# Fitting a nanobody to an AbrB/MazE/SpoVT family protein

The surface this nanobody covers combines a hydrophobic helical face, edged with polar side chains, with a neighbouring loop and the end of the target's chain. It belongs to an AbrB/MazE/SpoVT family DNA-binding domain-containing protein from Enterobacterales.

Target sequence: MKIVFIPALIVVLIDKEQDMGRELTRDEVESIRDGATAIRLPAEAAEDIIRERGYRDIDPENVWREWQAYKAD

Starting nanobody: EVQLVESGGGLVQPGRSLTLSCAASGFTVKSNIMGWYRQAPGKQRELVAAIFLSATKYADSVKGRFTISRDNAKNSIYLQMNSLRPEDTALYYCAKDKSPFSPLKLPEDYVYWGQGTQVTVSS

Backbone model:
Amino acid sequence: MKIVFIPALIVVLIDKEQDMGRELTRDEVESIRDGATAIRLPAEAAEDIIRERGYRDIDPENVWREWQAYKAD
Amino acid sequence: EVQLVESGGGLVQPGRSLTLSCAASGFTVKSNIMGWYRQAPGKQRELVAAIFLSATKYADSVKGRFTISRDNAKNSIYLQMNSLRPEDTALYYCAKDKSPFSPLKLPEDYVYWGQGTQVTVSS
Repeated sequence: MKIVFIPALIVVLIDKEQDMGRELTRDEVESIRDGATAIRLPAEAAEDIIRERGYRDIDPENVWREWQAYKAD
Repeated sequence: EVQLVESGGGLVQPGRSLTLSCAASGFTVKSNIMGWYRQAPGKQRELVAAIFLSATKYADSVKGRFTISRDNAKNSIYLQMNSLRPEDTALYYCAKDKSPFSPLKLPEDYVYWGQGTQVTVSS
């Protein structure tokens, strides 16, 4: 079983930052992760979703660090 | 004040290449779903290619011939069109989705459009 965010966590963060009109704080990023919708799926189903997306999602265990990396890119 | 300005269209012979450019302002292309659509005479506007983060999507009719790309520093997207065919003749539009979460996408209701650039492939 694997955890998959639906929508992807990176998408949720992008959308929230656009809505806010300013950069998200660390506390806000972590709070958004904590409230984001995630589902538990068999590995094969999770892999299908990831393949259809075509992009890698943020690791929820390292959300602030990975969000900062996205912002710097 | 979202603006999209397409360029690079023209008249070309079959088998030739063109590169379309779209300069965006009022938002960043980096964090938005961007795409190229086209409308041929008598047909509905159709998706040609889309890009979001590292993911790209193409219409079946252009796969292997067209490549969408993004330059975040120039806030622009491009469409490299190779091996052009008469069937590719259309008005090509740069488009921005109104939201990354917009699951219900109707062409004219849910995207910002440029004015379009004409591509004509003819002998």

All structures and binding changes here are computed predictions, not measurements. Residues are numbered sequentially along each chain, without an antibody numbering scheme. Every substitution is in the binder, whose binding loops are CDR1, CDR2 and CDR3. Each round builds on, and is compared with, the running best, initially the starting nanobody.

1. What happens to binding with p.Leu53Phe, p.Ser99Arg and p.Phe101Tyr? In CDR2, Leu53 rests against target Ile10, Tyr55 and Tyr70; in CDR3, Phe101 covers target Pro7, Val11 and Asp15, while Ser99 has no steady partner. Predicted binding deteriorates sharply. No reliable pose emerges; larger side chains may crowd the hydrophobic patch, but no single substitution can be blamed.

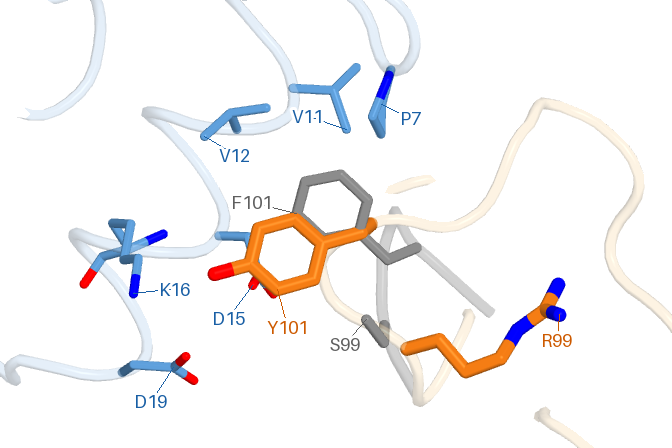
Substitutions p.Phe101Tyr and p.Ser99Arg are overlaid on the earlier pose near target Pro7, Val11 and Asp15, with old side chains gray, new ones orange and target residues blue. Dashes in these pictures mark polar contacts in a single prediction; the description keeps to bonds found in a majority of the models.

2. Would p.Asn32Leu, at a CDR1 residue that grazes target Gln18, make the binder better? Probably not; it looks worse in the prediction. The binder's placement becomes uncertain, which so faint a contact does not readily explain.

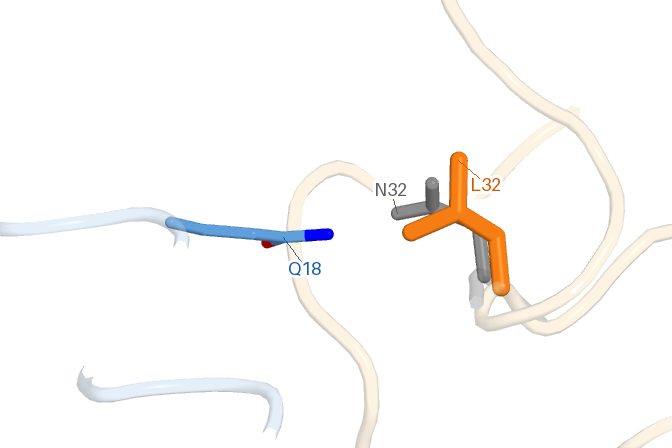
Substitution p.Asn32Leu appears beside target Gln18.

3. Is p.Lys30Ile a gain or a loss? Lys30 in CDR1 hydrogen-bonds to the backbone of target Tyr70, Lys71 and Asp73, and leans on Tyr70 and Asp73. Seemingly a large loss in predicted binding. There is no dependable pose, plausibly because isoleucine's side chain cannot donate those hydrogen bonds.

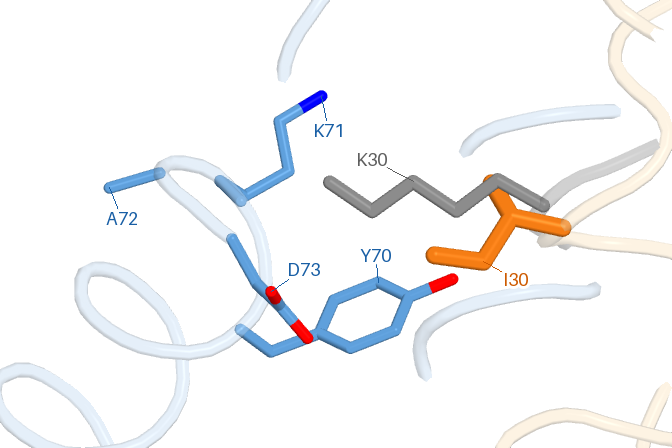
Substitution p.Lys30Ile is overlaid on the earlier pose near target Tyr70, Lys71 and Asp73.

4. How does binding respond to p.Asn32Thr, p.Ser54Phe and p.Phe101Val? Asn32 brushes target Gln18, CDR2's Ser54 hydrogen-bonds to the target's Gly54 backbone, and Phe101 covers target Pro7, Val11 and Asp15. It is predicted to fall steeply. The pose is unresolved; losing a hydroxyl and an aromatic ring could both contribute.

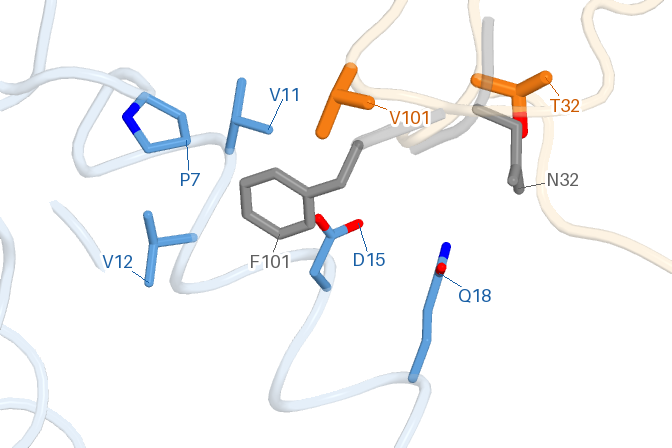
Substitutions p.Phe101Val and p.Asn32Thr appear with target Pro7, Val11, Asp15 and Gln18.

5. Would p.Lys105Arg, at a CDR3 position with no steady target contact, improve the binder? Probably not; predicted binding looks about unchanged, so the starting design stays. Arginine also finds no partner, and binder Phe101 loses touch with target Pro7. Keeping the charge at an unengaged position presumably changes little.

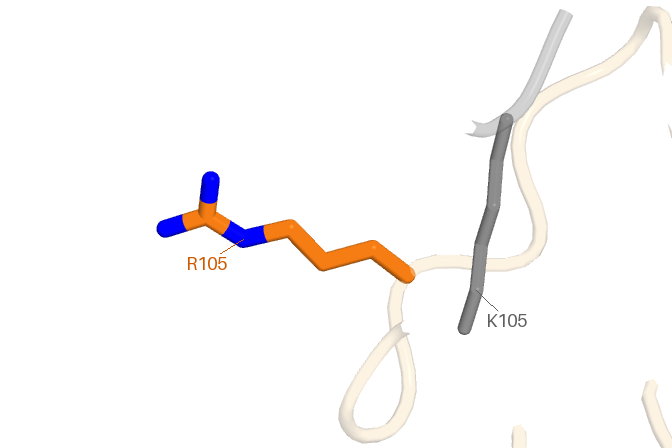
Substitution p.Lys105Arg is shown with the old binder overlaid on the new pose and no target residue close enough to draw.

6. Do p.Ser31Tyr, p.Ala55Ser and p.Lys105Arg add up to a gain or a loss? CDR1's Ser31 hydrogen-bonds to target Gln18, CDR2's Ala55 touches target Gly54, and Lys105 is unengaged. Seemingly a heavy loss, as modelled. No trustworthy pose remains. Since p.Lys105Arg alone is neutral, suspicion falls on the other two.

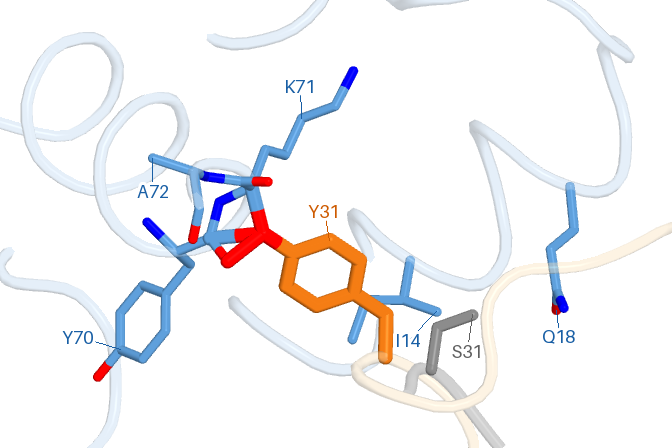
Substitution p.Ser31Tyr appears with target Ile14, Gln18 and Tyr70.

7. What happens when the binder carries p.Asp97Ala, p.Lys105Arg and p.Pro107Asp, all at CDR3 positions without steady target contacts? Predicted binding improves greatly, and all three enter the running best. Arg105 forms a salt bridge with target Glu52. Binder Pro103 now meets target Arg53, while binder Leu104 makes a backbone-to-backbone hydrogen bond with Arg53 and touches target Gly54. Binder Ala55 and Phe101 release target Gly54 and Asp15, respectively. Ala97 and Asp107 have no steady target partners, so they may help by reshaping CDR3, though their contributions cannot be separated.

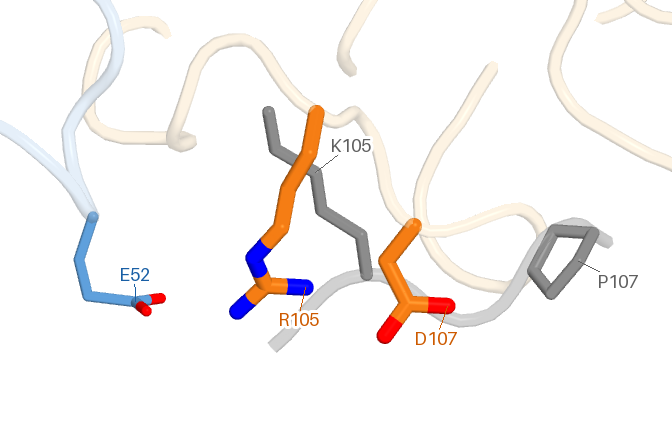
Substitutions p.Lys105Arg and p.Pro107Asp appear with target Glu52, the old binder overlaid on the new pose.

8. Would p.Phe101Leu, replacing the ring lying against target Pro7 and Val11, make the binder better? Probably not; the prediction is far worse. Leucine reaches both residues, so the contacts alone do not explain this. The broader, flatter ring may fill the site better.

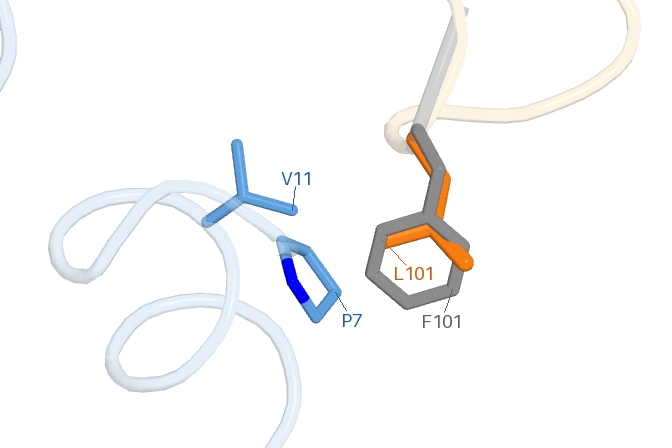
Substitution p.Phe101Leu appears beside target Pro7 and Val11.

9. Is p.Pro103Lys, where CDR3 rests on target Arg53, a gain or a loss? Seemingly a loss in predicted binding. Lysine trades that contact for packing and a salt bridge with target Glu52. Proline's rigidity and fit may be worth more than the charge pair.

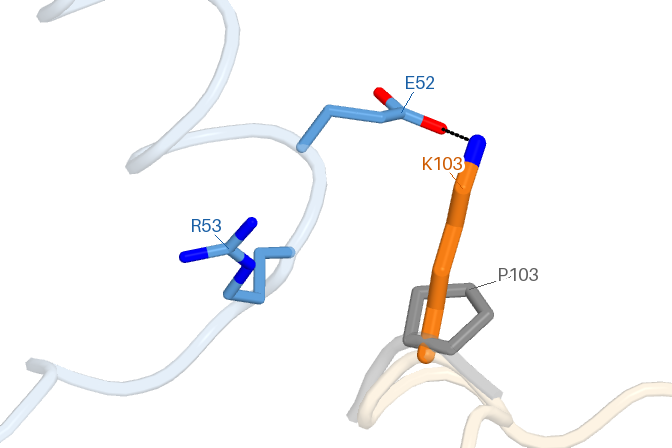
Substitution p.Pro103Lys appears with target Glu52 and Arg53.

10. What does p.Phe52Tyr do to binding, given that this CDR2 ring sits against target Val11 and Tyr55? Binding is expected to deteriorate badly. The binder can no longer be placed reliably, perhaps because the added hydroxyl lacks room or a partner in this hydrophobic spot.

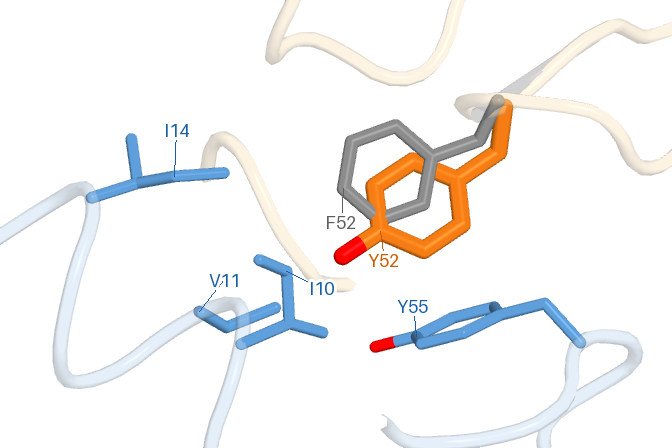
Substitution p.Phe52Tyr is overlaid on the earlier pose near target Val11 and Tyr55.

11. Would p.Ser31Arg help, with Ser31 now lying against target Ile14? Probably, yes; predicted binding improves, and Arg31 joins the running best. It keeps the Ile14 contact. Elsewhere, binder Lys57 reaches target Gly54, framework Asn72 hydrogen-bonds to the target's Asp73 backbone, and binder Phe101 regains target Asp15. Arginine's long hydrocarbon stem may suit Ile14 while subtly reseating the binder.

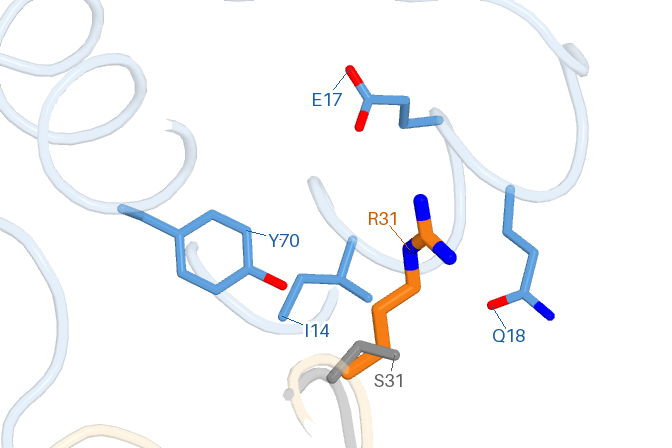
Substitution p.Ser31Arg appears with target Ile14, Glu17, Gln18 and Tyr70.

12. Does p.Phe101Arg bring a gain or a loss where the ring covers target Pro7, Val11 and Asp15? Seemingly a large loss in computed binding. Arg101 only skims Val11. Binder Arg31 leaves target Ile14 for a salt bridge with Glu17, and framework Arg70 loses its salt bridge to target Asp73. A charged group probably suits this largely nonpolar patch poorly.

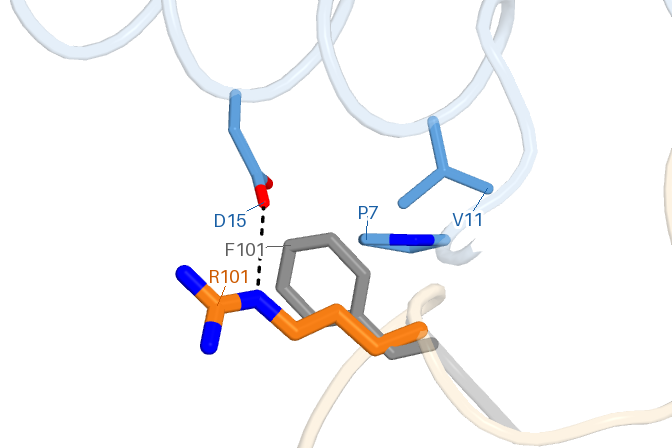
Substitution p.Phe101Arg appears with target Pro7, Val11 and Asp15.

13. What happens with p.Arg31Met, p.Ala97Glu and p.Asp107Pro? Arg31 touches target Ile14; the other two lack steady partners. Predicted binding drops sharply. Met31 shifts to target Trp67 and Lys71, and despite some new packing elsewhere, both framework links to target Asp73 disappear. Either that shift or an altered CDR3 shape could be responsible.

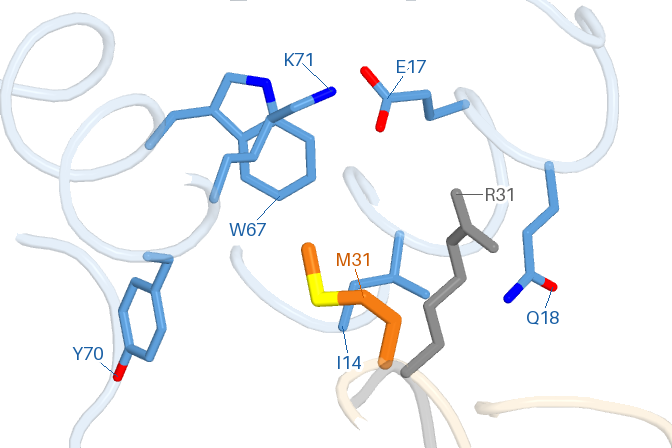
Substitution p.Arg31Met appears with target Ile14, Trp67 and Lys71.

14. Would p.Lys30Arg, p.Leu53Gln and p.Ser102Tyr make a better binder? Lys30 bonds to the target's terminal backbone, Leu53 meets target Ile10, Tyr55 and Tyr70, and CDR3's Ser102 grazes Tyr55. Probably not; the modelled result is much worse. No convincing pose forms. Polar glutamine in a hydrophobic site is one possible cause among three.

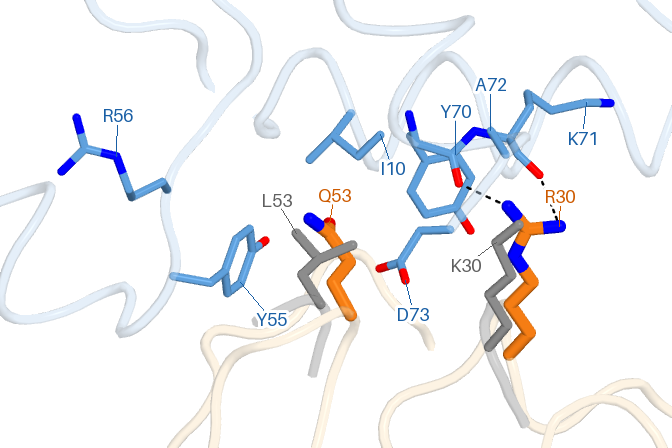
Substitutions p.Lys30Arg and p.Leu53Gln appear with target Ile10, Tyr55, Tyr70 and Asp73.

15. Are p.Arg31Met, p.Pro103Gly and p.Tyr110Asn a gain or a loss? Arg31 contacts target Ile14, Pro103 contacts target Arg53, and CDR3's Tyr110 has no steady partner. Seemingly a major loss in predicted binding. Met31 touches target Ile14 and Trp67, Gly103 and Asn110 are unengaged, and binder Lys30 loses its hold on target Tyr70. Glycine may loosen CDR3, though its effect is not isolated.

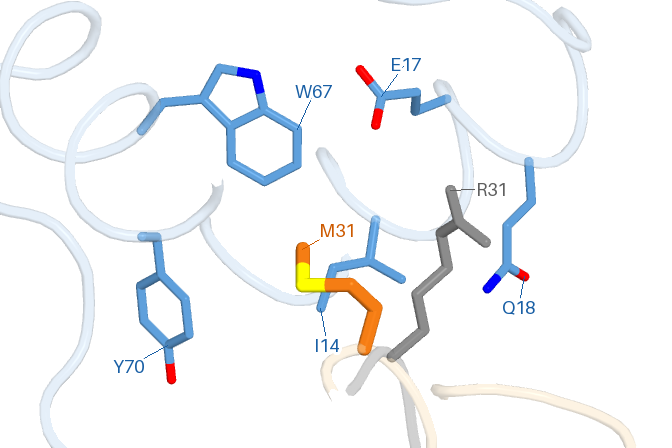
Substitution p.Arg31Met appears with target Ile14, Trp67 and Tyr70.

16. How does binding fare with p.Lys30Arg, p.Phe52Asn and p.Ser102His? Lys30 holds the target's terminal backbone, Phe52 meets target Val11 and Tyr55, and Ser102 brushes Tyr55. It is predicted to weaken greatly. The pose is too uncertain to read, though losing Phe52's hydrophobic surface plausibly contributes.

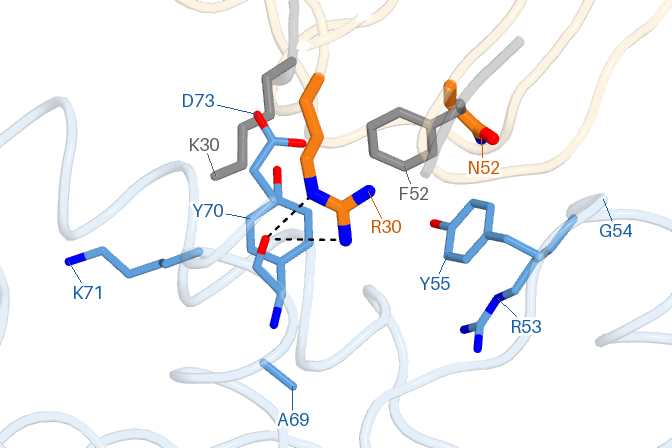
Substitutions p.Lys30Arg and p.Phe52Asn appear with target Tyr55, Tyr70, Lys71 and Asp73.

The overall best is the design from round 11, carrying p.Ser31Arg, p.Asp97Ala, p.Lys105Arg and p.Pro107Asp. Its predicted binding is far better than the starting nanobody's, and its interface is modelled with confidence.

Final sequence: EVQLVESGGGLVQPGRSLTLSCAASGFTVKRNIMGWYRQAPGKQRELVAAIFLSATKYADSVKGRFTISRDNAKNSIYLQMNSLRPEDTALYYCAKAKSPFSPLRLDEDYVYWGQGTQVTVSS

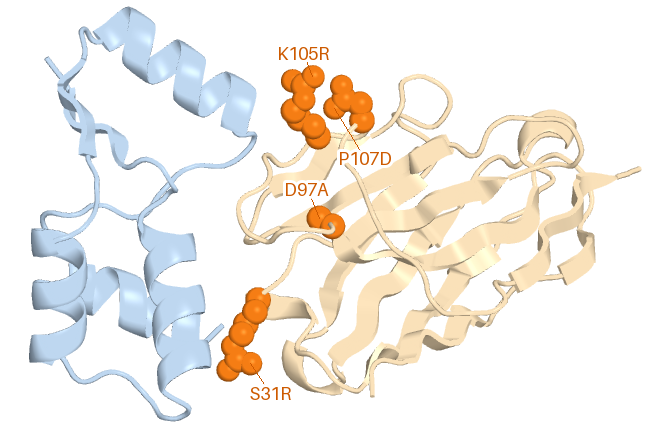
The final complex shows the target in pale blue and the binder in pale orange, with substituted side chains as orange spheres.

For this target, the predictions favor a hydrophobic centre: binder Phe52 and Leu53 against target Ile10, Val11, Tyr55 and Tyr70, and binder Phe101 over target Pro7, Val11 and Asp15. Around it, they favor Lys30 donating hydrogen bonds to the target's terminal backbone, Arg31 lying along target Ile14, and framework Arg70 and Asn72 engaging target Asp73.

They also favor a CDR3 that brings Pro103 and Leu104 against target Arg53 and Gly54. That arrangement arrives with Ala97, Arg105 and Asp107 together, although none holds a steady target contact in the final model. The predictions argue against leucine or arginine at binder position 101, tyrosine at 52, isoleucine at 30 and leucine at 32, and against giving up Pro103 for a salt bridge.